A small helical binder on a LIM zinc-binding domain protein: design review

The binder covers a mixed surface on a LIM zinc-binding domain-containing protein from Nitrososphaera: one long helix, the loop leading into it, the turn after it, and a neighboring patch rich in lysine. LIM domains are small folds held together by zinc ions. The surface offers exposed aromatic and greasy side chains, but much of it is charged, with acidic and basic residues close together. Every structure and every effect described here was computed, by comparing interface scores from a structure prediction model, and nothing was measured.

The target sequence, which may be one domain of a longer protein: MYLYRQVFSHLHIFGKKQVVNCAVCGKELGRHKYKPGEDWGIEGLLCGDCHIEKTREFMLKQEETPDICAMCGKEIMGDGHKPRWQWEMEQGALLCKLCFDKKDSDYNRKTNFCAICNSKLGLFYYHPKPAWHIEGNLCRKCWDSRNSKG

The binder is a 75-residue minibinder with three helices. The starting sequence: NEREERRMRRRLLRFFYKVYGKDKNEFIEKYVQFHKDLYKKTGEKMNVPETLEDLRDSYGFSEEQLEYFRKLVKQ

The two are predicted to dock like this:
């Protein structure tokens, strides 16, 4: 297997991971290396200690930046409202109370009432087929009726 | 205090998610390690129950992923 050792040695050179140094302190990076934030102005990877220091530095700068409602664009005073993940908004987005209440009301309507007959949905509700172009959810009766039409 | 802690946690989670959110297991590994290193440096402890709540409710992490998070915190 001498030929395979030479071939694998050659492949190791081309596939070998490069040793990288921290972009801030210059220390050789080990297993725990971190990407900088987008707006930090740092190219390359960071060691844990420098990453902690820069994370705190930039979080303190962001403390002075107001939170902005992801729907209306207005500054949020106090705590923002967390969208539900089912609403498919940008991850970590915040909403003002008015926008949250609108989204929550629409969500609750879709999850609590049949989109066809408006009857209250129980523990079991059914998703319309995509081809039906119906937004919301259906009771068993309306789902079965729609499905029977083909 | 409590409000400020929530705000900072939300911002930190958003930051880590922007960078690592494509791979939720990598996100978990990096976030937990960050807090372990922070604890060693400053004594600050992560609020694990509220963090798991945020991951479930705002980021849609599965119970399997939350259990992985808990496992790594214990190490």
């Amino acid at each position: 297997m001498y030929l395979y050792r030479q071939v694998f040695s050659h492949l190791h050179i081309f596939g070998k991971k490069q040793v990288v140094n921290c972009a801030v302190c210059g220390k050789e990076l080990g297993r725990h290396k971190y990407k900088p934030g987008e707006d930090w102005g740092i190219e390359g990877l960071l060691c844990g200690d420098c990453h902690i220091e820069k994370t705190r530095e930039f979080m303190l700068k962001q403390e002075e930046t107001p939170d902005i409602c992801a729907m209306c664009g207005k500054e949020i005073m106090g705590d923002g409202h967390k969208p539900r993940w089912q609403w498919e908004m940008e991850q970590g987005a915040l909403l003002c109370k008015l926008c949250f209440d609108k989204k929550d009301s629409d969500y609750n309507r879709k999850t609590n009432f049949c989109a066809i007959c408006n009857s209250k949905l129980g523990l079991f509700y059914y998703h319309p087929k995509p081809a039906w172009h119906i937004e919301g959810n259906l009771c068993r009766k309306c789902w079965d009726s729609r499905n029977s039409k083909g | 205090n409590e409000r400020e802690e929530r705000r900072m946690r939300r911002r930190l989670l958003r930051f880590f998610y922007k960078v690592y959110g494509k791979d939720k297991n990598e996100f978990i590994e990096k976030y937990v390690q960050f807090h372990k290193d922070l604890y060693k440096k400053t004594g600050e402890k992560m609020n694990v129950p509220e963090t798991l709540e945020d991951l479930r409710d705002s980021y849609g992490f599965s119970e399997e992923q939350l259990e992985y998070f808990r496992k790594l915190v214990k190490q």

In the starting model, helix 1 of the binder did most of the work. Its Arg11 reached the target's Asp67 and the backbone at Gln62 and Thr65, Leu12 and Phe15 covered Met59, Gly37 and Trp40, and Tyr20 met Lys35. In helix 2, Phe34 sat against the target's His51, Ile52 and Thr55. In helix 3, Asp54 paired with Lys82. Two binder residues faced their own charge: Glu4 lay near the target's Glu63, and Arg10 near Lys82.

The first mutant was Arg3→Asn + Asp37→Val, made in the starting design, which served as the parent sequence. Arg3, near the start of helix 1, made only light contact with the target's Gly78 and Asp79. Asp37, in helix 2, lightly touched Tyr34, Gly48 and Ile52. The mutant was less likely to bind, by the model, and the parent sequence stayed as it was. The new side chains were not placed with confidence, so their contacts cannot be read. Losing a positive charge near Asp79 may have contributed, but the two mutations were not separated.

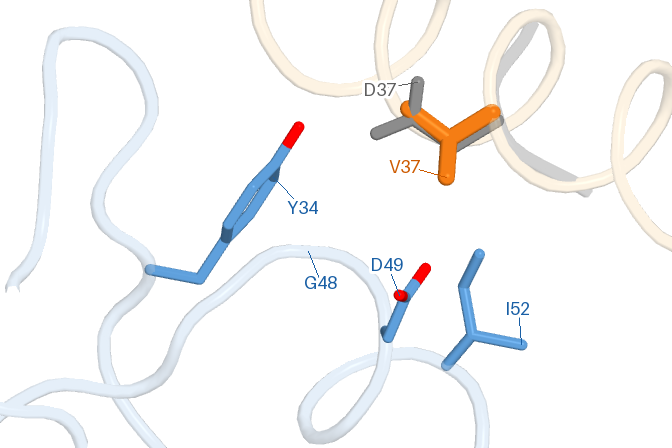
Binder mutation Asp37→Val, with the old side chain in gray, the new one in orange, and the target's Tyr34, Gly48, Asp49 and Ile52 in blue. In every panel, a dashed line is a polar contact in that particular model; the text follows the consensus of the predictions, so the two can differ.

Arg10→Lys + Phe34→Gln was made in the same parent sequence. Arg10 sat near the target's Lys82, positive against positive, while Phe34 lay against His51, Ile52 and Thr55. Together the mutations were computed to be unfavorable, and neither was kept. The model gave no reliable placement for either new residue. Lysine keeps the positive charge beside Lys82, and glutamine swaps an aromatic ring for a polar chain, which probably suits the Ile52 area less well. How much each contributed is unknown.

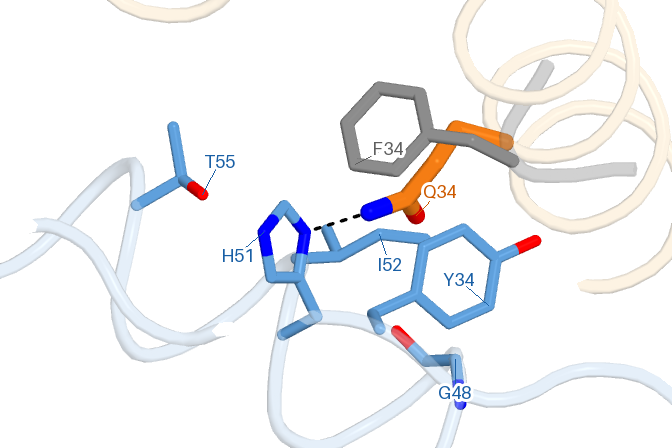
Binder mutation Phe34→Gln beside the target's Tyr34, Gly48, His51, Ile52 and Thr55.

Tyr17→Trp changed one residue in helix 1, whose ring rested on the target's Gln91. The mutant was expected to be a stronger binder, and Trp17 was carried forward in a new parent sequence. The tryptophan still rested on Gln91, and Phe34 of the binder gained a hydrogen bond from its own backbone to Tyr34. A likely reason is size: tryptophan offers a larger aromatic surface at the same spot.

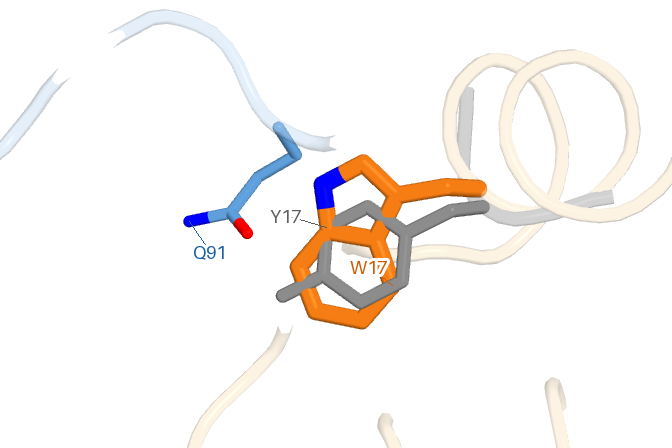
Binder mutation Tyr17→Trp beside the target's Gln91.

Arg7→Asn was a single mutation in helix 1. In the parent sequence, the Arg7 side chain formed a salt bridge with the target's Asp67 and a hydrogen bond to the backbone of Thr65. The mutation was predicted to destabilize the complex, so Arg7 stayed. Asparagine could not be placed confidently. Being shorter and uncharged, it cannot form the salt bridge to Asp67, which fits the result.

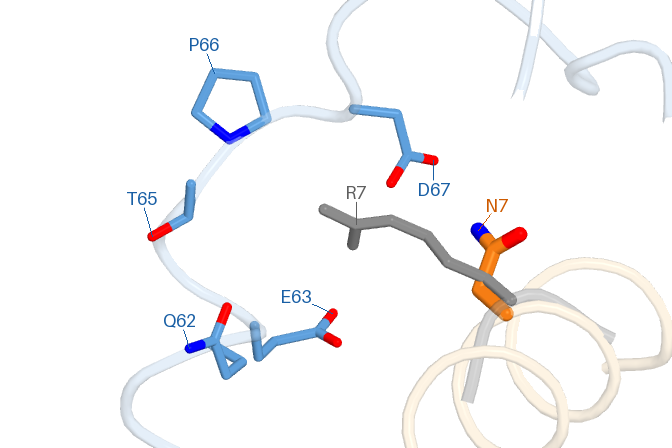
Binder mutation Arg7→Asn, laid onto the parent pose, with the target's Gln62, Glu63, Thr65, Pro66 and Asp67.

Lys41→Arg + Glu44→Gln fell at the end of helix 2 and in the loop after it. Lys41 formed a salt bridge with the target's Glu53, and Glu44 formed one with Arg56. Predicted affinity decreased, and the parent sequence was retained. Arg41 kept its link to Glu53 and even added a hydrogen bond to the backbone of Asp49 and contact with Ile52. Gln44, however, only grazed Arg56. The lost charge pair there is a plausible cause, though the mutations were tried only together.

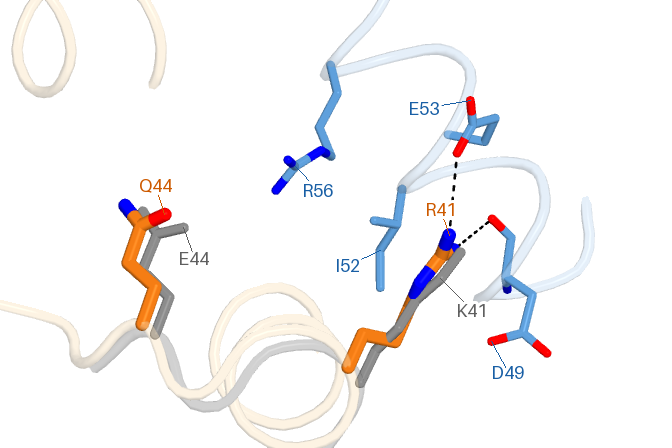
Binder mutations Lys41→Arg and Glu44→Gln near the target's Asp49, Ile52, Glu53 and Arg56.

Glu26→Ala, in helix 2, replaced an acidic residue that had no lasting contact with the target. The mutant was nonetheless less likely to bind, by the model, and Glu26 remained. Alanine had no lasting contact either, so the contacts do not explain the drop.

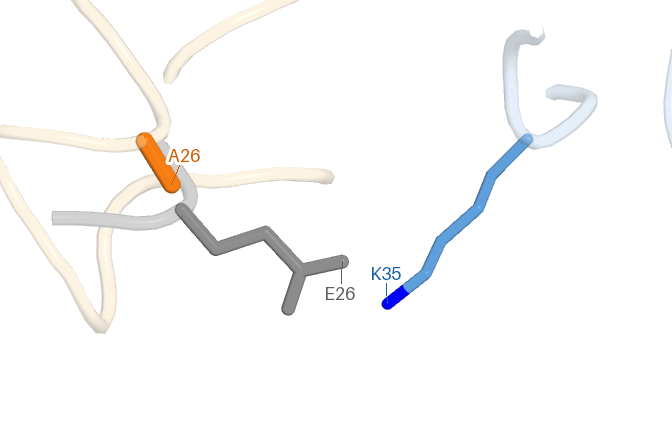
Binder mutation Glu26→Ala, with the target's Lys35 nearby.

Glu4→Arg + Gln33→Asn paired a charge reversal in helix 1 with a shortened side chain in helix 2. Glu4 had no lasting contact in this parent sequence, although it had lain near the target's Glu63 in the starting model. Gln33 rested on His32. The pair was predicted to stabilize the complex, and both mutations joined the parent sequence. Arg4 now formed a salt bridge with Glu63 and lay against it, while Asn33 touched Tyr34 only lightly. Elsewhere, Met8 came against Glu63, Arg11 against Gln62, and Arg10 made a hydrogen bond to the backbone of Asp79. Opposite charges at Glu63 probably helped, but the share due to Asn33 is unknown.

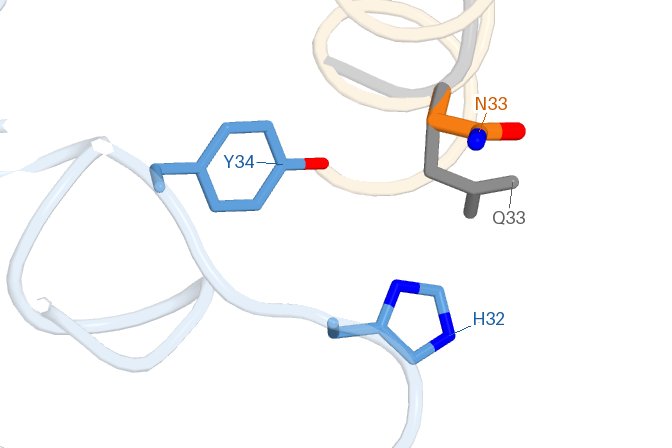
Binder mutation Gln33→Asn beside the target's His32 and Tyr34.

Arg10→Tyr + Val19→Ile both fell in helix 1. Arg10 made a hydrogen bond to the backbone of the target's Asp79 but also crowded Lys82, a like charge. Val19 sat against Lys35. The mutant was computed to be favorable, and Tyr10 and Ile19 entered the parent sequence. Tyr10 lay against Lys82, Gly92 and Leu94, with a hydrogen bond to the backbone of Ala93; Ile19 kept its contact with Lys35. Asn33 now met His32, and Asp54 added contact with Lys82, while Arg11 lost its contact with Gln62 and Asp57 its salt bridge with Lys82. Replacing a positive charge beside Lys82 with a neutral aromatic ring probably helped, though Ile19 may share the effect.

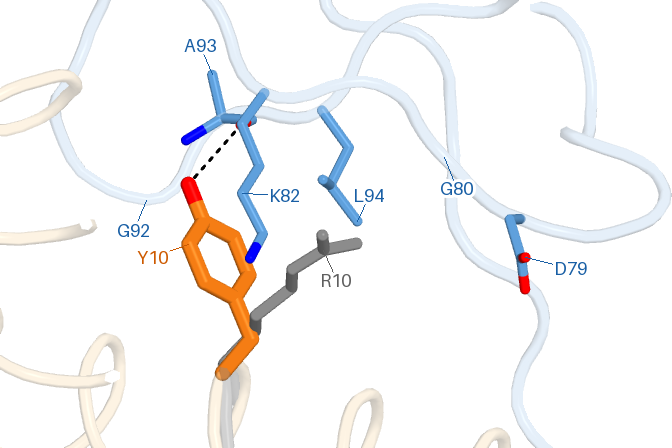
Binder mutation Arg10→Tyr near the target's Asp79, Gly80, Lys82, Gly92, Ala93 and Leu94.

Arg7→Ala + Lys41→Ser removed two positive charges from the binder. Arg7 held the target's Asp67 by a salt bridge and made hydrogen bonds to the backbone of Glu63 and Thr65; Lys41 held Glu53. The mutant was expected to be a weaker binder, and the parent sequence was unchanged. Neither new residue had a lasting contact. Arg14 picked up a salt bridge with Asp67, but this did not make up for the change. The loss of both original charge pairs is the likely reason, with their shares unresolved.

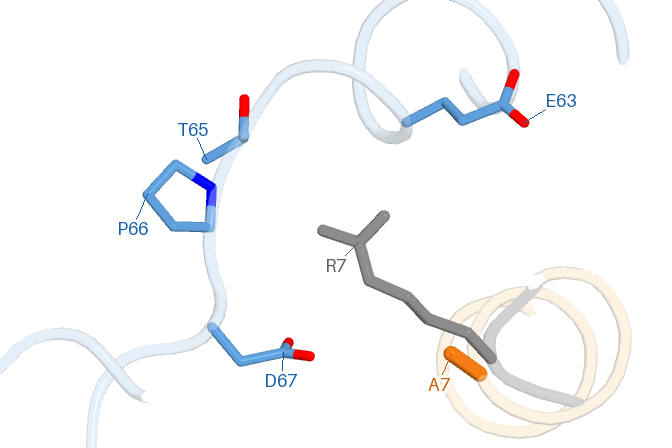
Binder mutation Arg7→Ala beside the target's Glu63, Thr65, Pro66 and Asp67.

Lys30→Asn + Asp57→Ala touched helices 2 and 3. The Lys30 side chain made a hydrogen bond to the backbone of the target's Lys33 and lay against Tyr34. Asp57 was joined to Trp85 through a hydrogen bond between the two backbones. Predicted affinity was essentially unchanged, and the mutations were not carried forward. Asn30 only brushed Lys33 and Tyr34, but Ala57 kept its bond to Trp85, as a backbone link can survive a change of side chain. New contacts from Glu26 to Lys35 and from Asp37 to Tyr34 may have offset the loss at position 30.

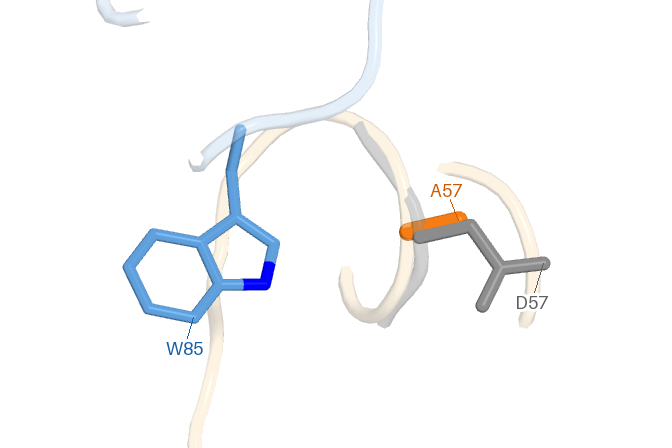
Binder mutation Asp57→Ala beside the target's Trp85.

Lys41→Asn + Arg56→Leu followed in the same parent sequence. Lys41 formed its salt bridge with the target's Glu53, while Arg56, in helix 3, had slight contact with Trp85. The mutant was computed to be strongly unfavorable, and it was set aside. Neither replacement was placed reliably. Asparagine cannot supply the positive charge that met Glu53, which may account for part of the drop, but its size is not explained by the contacts.

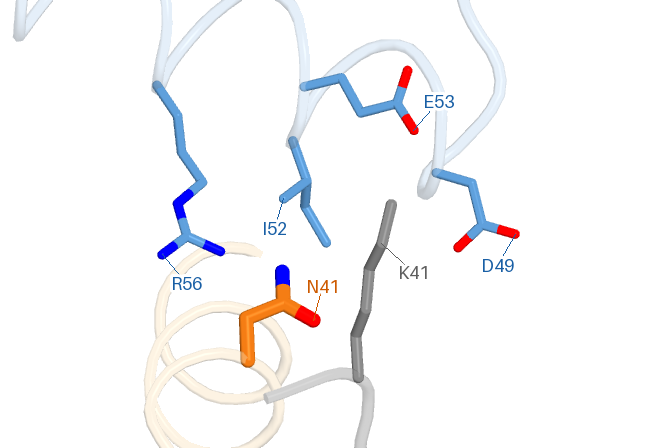
Binder mutation Lys41→Asn, laid onto the parent pose, near the target's Asp49, Ile52, Glu53 and Arg56.

Lys30→Trp + Ser58→Ile put two larger, less polar residues at the interface. Lys30 reached the backbone of the target's Lys33 and lay against Tyr34; the Ser58 side chain made a hydrogen bond to the backbone of Pro83. The mutant was much less likely to bind, by the model, so Lys30 and Ser58 were retained. Trp30 did touch His32, Lys33 and Tyr34, and Ile58 touched Lys82. Yet Arg4 lost its contact with Glu63, and Arg7 its hydrogen bonds to the backbone of Glu63 and Thr65. Isoleucine's side chain cannot replace serine's hydrogen bond, a probable part of the cost.

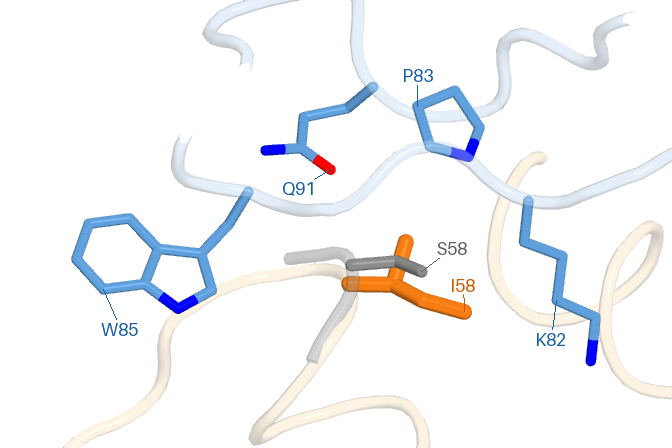
Binder mutation Ser58→Ile near the target's Lys82, Pro83, Trp85 and Gln91.

Tyr20→Lys + Lys41→Glu changed the charge at both ends of the binder's contact with the target's first loop and helix. Tyr20 lay against Lys35 and made a hydrogen bond to its backbone, and Lys41 paired with Glu53. Together they were predicted to destabilize the complex severely, and the parent sequence stood. The new residues had no dependable placement. Both changes set like charges toward each other, lysine toward Lys35 and glutamate toward Glu53, which probably explains much of the loss.

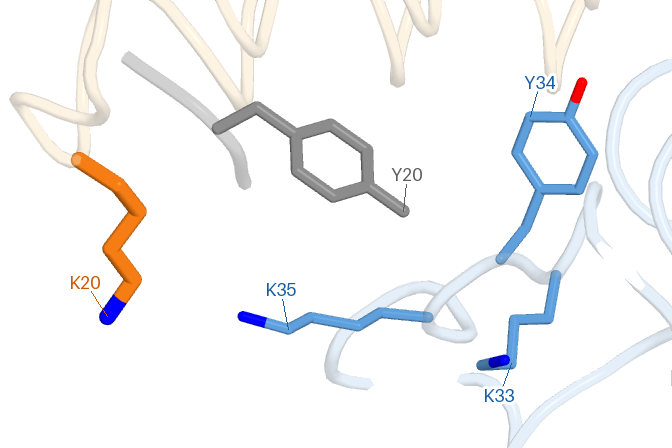
Binder mutation Tyr20→Lys, laid onto the parent pose, beside the target's Lys33, Tyr34 and Lys35.

Arg11→Ser was a single mutation in the middle of helix 1. The Arg11 side chain formed a salt bridge with the target's Asp67 and hydrogen bonds to the backbone of Gln62 and Thr65. Predicted affinity decreased, and Arg11 was kept. Ser11 made only slight contact with Met59. Serine is short and uncharged, so it cannot form the salt bridge, a likely reason for the loss.

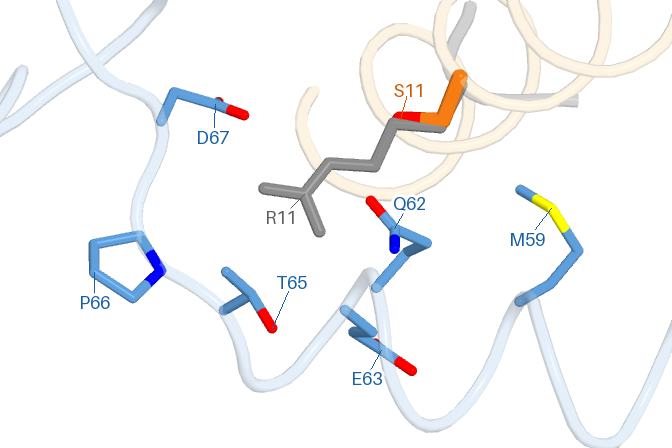
Binder mutation Arg11→Ser near the target's Met59, Gln62, Glu63, Thr65, Pro66 and Asp67.

Arg7→Lys + Arg56→Trp kept a positive charge at one position and placed an aromatic ring at the other. Arg7 held the target's Asp67 and the backbone of Glu63 and Thr65, while Arg56 grazed Trp85. The mutant was computed to be neither favorable nor unfavorable, and the parent sequence did not change. Lys7 kept the salt bridge with Asp67 but not the backbone hydrogen bonds, and Arg14 gained a salt bridge with Asp67. Trp56 still only grazed Trp85. The preserved charge at position 7 may be why so little was lost.

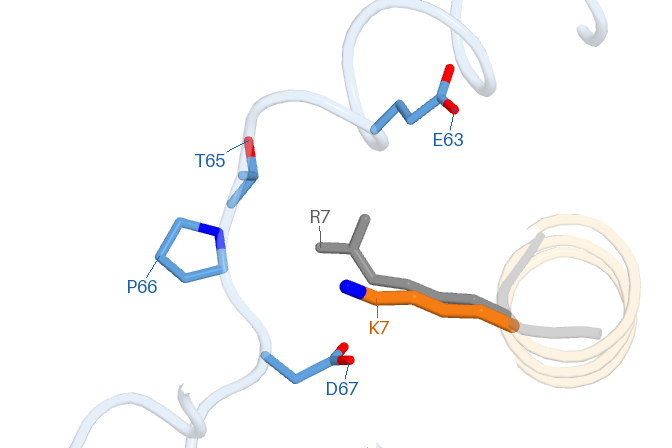
Binder mutation Arg7→Lys beside the target's Glu63, Thr65, Pro66 and Asp67.

Asn33→Lys + Leu38→Phe altered two positions in helix 2. Asn33 rested on the target's His32, and Leu38 lightly touched Ile52 and Arg56. The model expected binding about as strong as before, and neither mutation was adopted. Lys33 still rested on His32 and Phe38 lay against Ile52, but Phe34 lost its backbone hydrogen bond to Tyr34. The gain and the loss may roughly cancel.

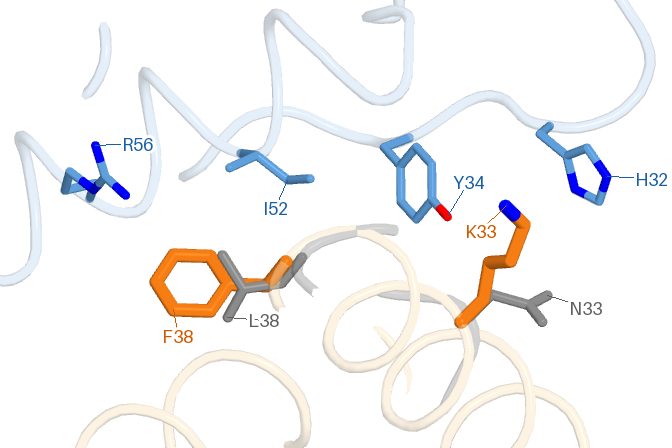
Binder mutations Asn33→Lys and Leu38→Phe near the target's His32, Tyr34, Ile52 and Arg56.

The best design overall was therefore the parent sequence carrying Glu4→Arg, Arg10→Tyr, Tyr17→Trp, Val19→Ile and Gln33→Asn, and it is expected to be a far stronger binder than the starting design. Its sequence: NERRERRMRYRLLRFFWKIYGKDKNEFIEKYVNFHKDLYKKTGEKMNVPETLEDLRDSYGFSEEQLEYFRKLVKQ

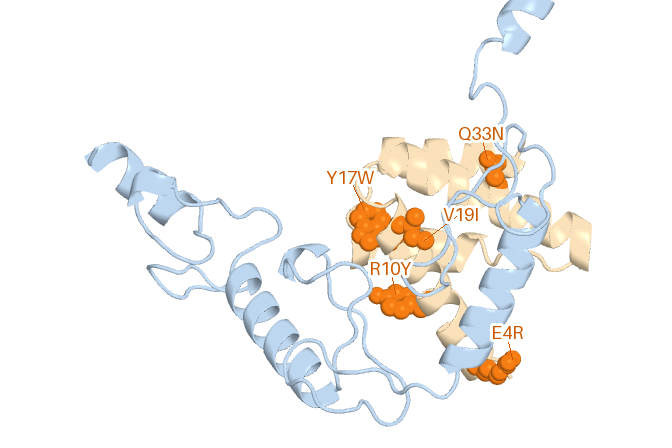
The whole final complex, with the target in pale blue, the binder in pale orange, and the side chains that differ from the start as orange spheres.

For this target, the predictions favor a helix 1 whose charges oppose those of the surface it meets. Near the target's Asp67, the binder wants long, positive side chains at positions 7 and 11: uncharged replacements lost at both when tried alone, whereas lysine at 7 was tolerated alongside another mutation. Near Glu63, arginine at position 4 looks better than glutamate, although it arrived with a second mutation. Beside Lys82, the predictions favor a neutral aromatic at position 10 over another positive charge, again with some doubt because Ile19 came with it. A large aromatic ring suits position 17, against Gln91, and this is the clearest gain because it was tested alone.

Helix 2 calls for more caution. Phe34 against Ile52 and Lys41 against Glu53 both look worth keeping, but every change to them came with a partner, and even arginine at 41 fell in a losing pair. Position 33 seems tolerant, having accepted asparagine and lysine in pairs that did no predicted harm. Position 30 accepted asparagine in one pair, while tryptophan fell in a badly losing one. What to avoid is a like charge facing Lys35, Glu53, Glu63 or Lys82, and the loss of side chains that reach the target's backbone, such as Ser58, unless something replaces them. Glu26 is a reminder that a residue without a visible contact can still matter to the prediction.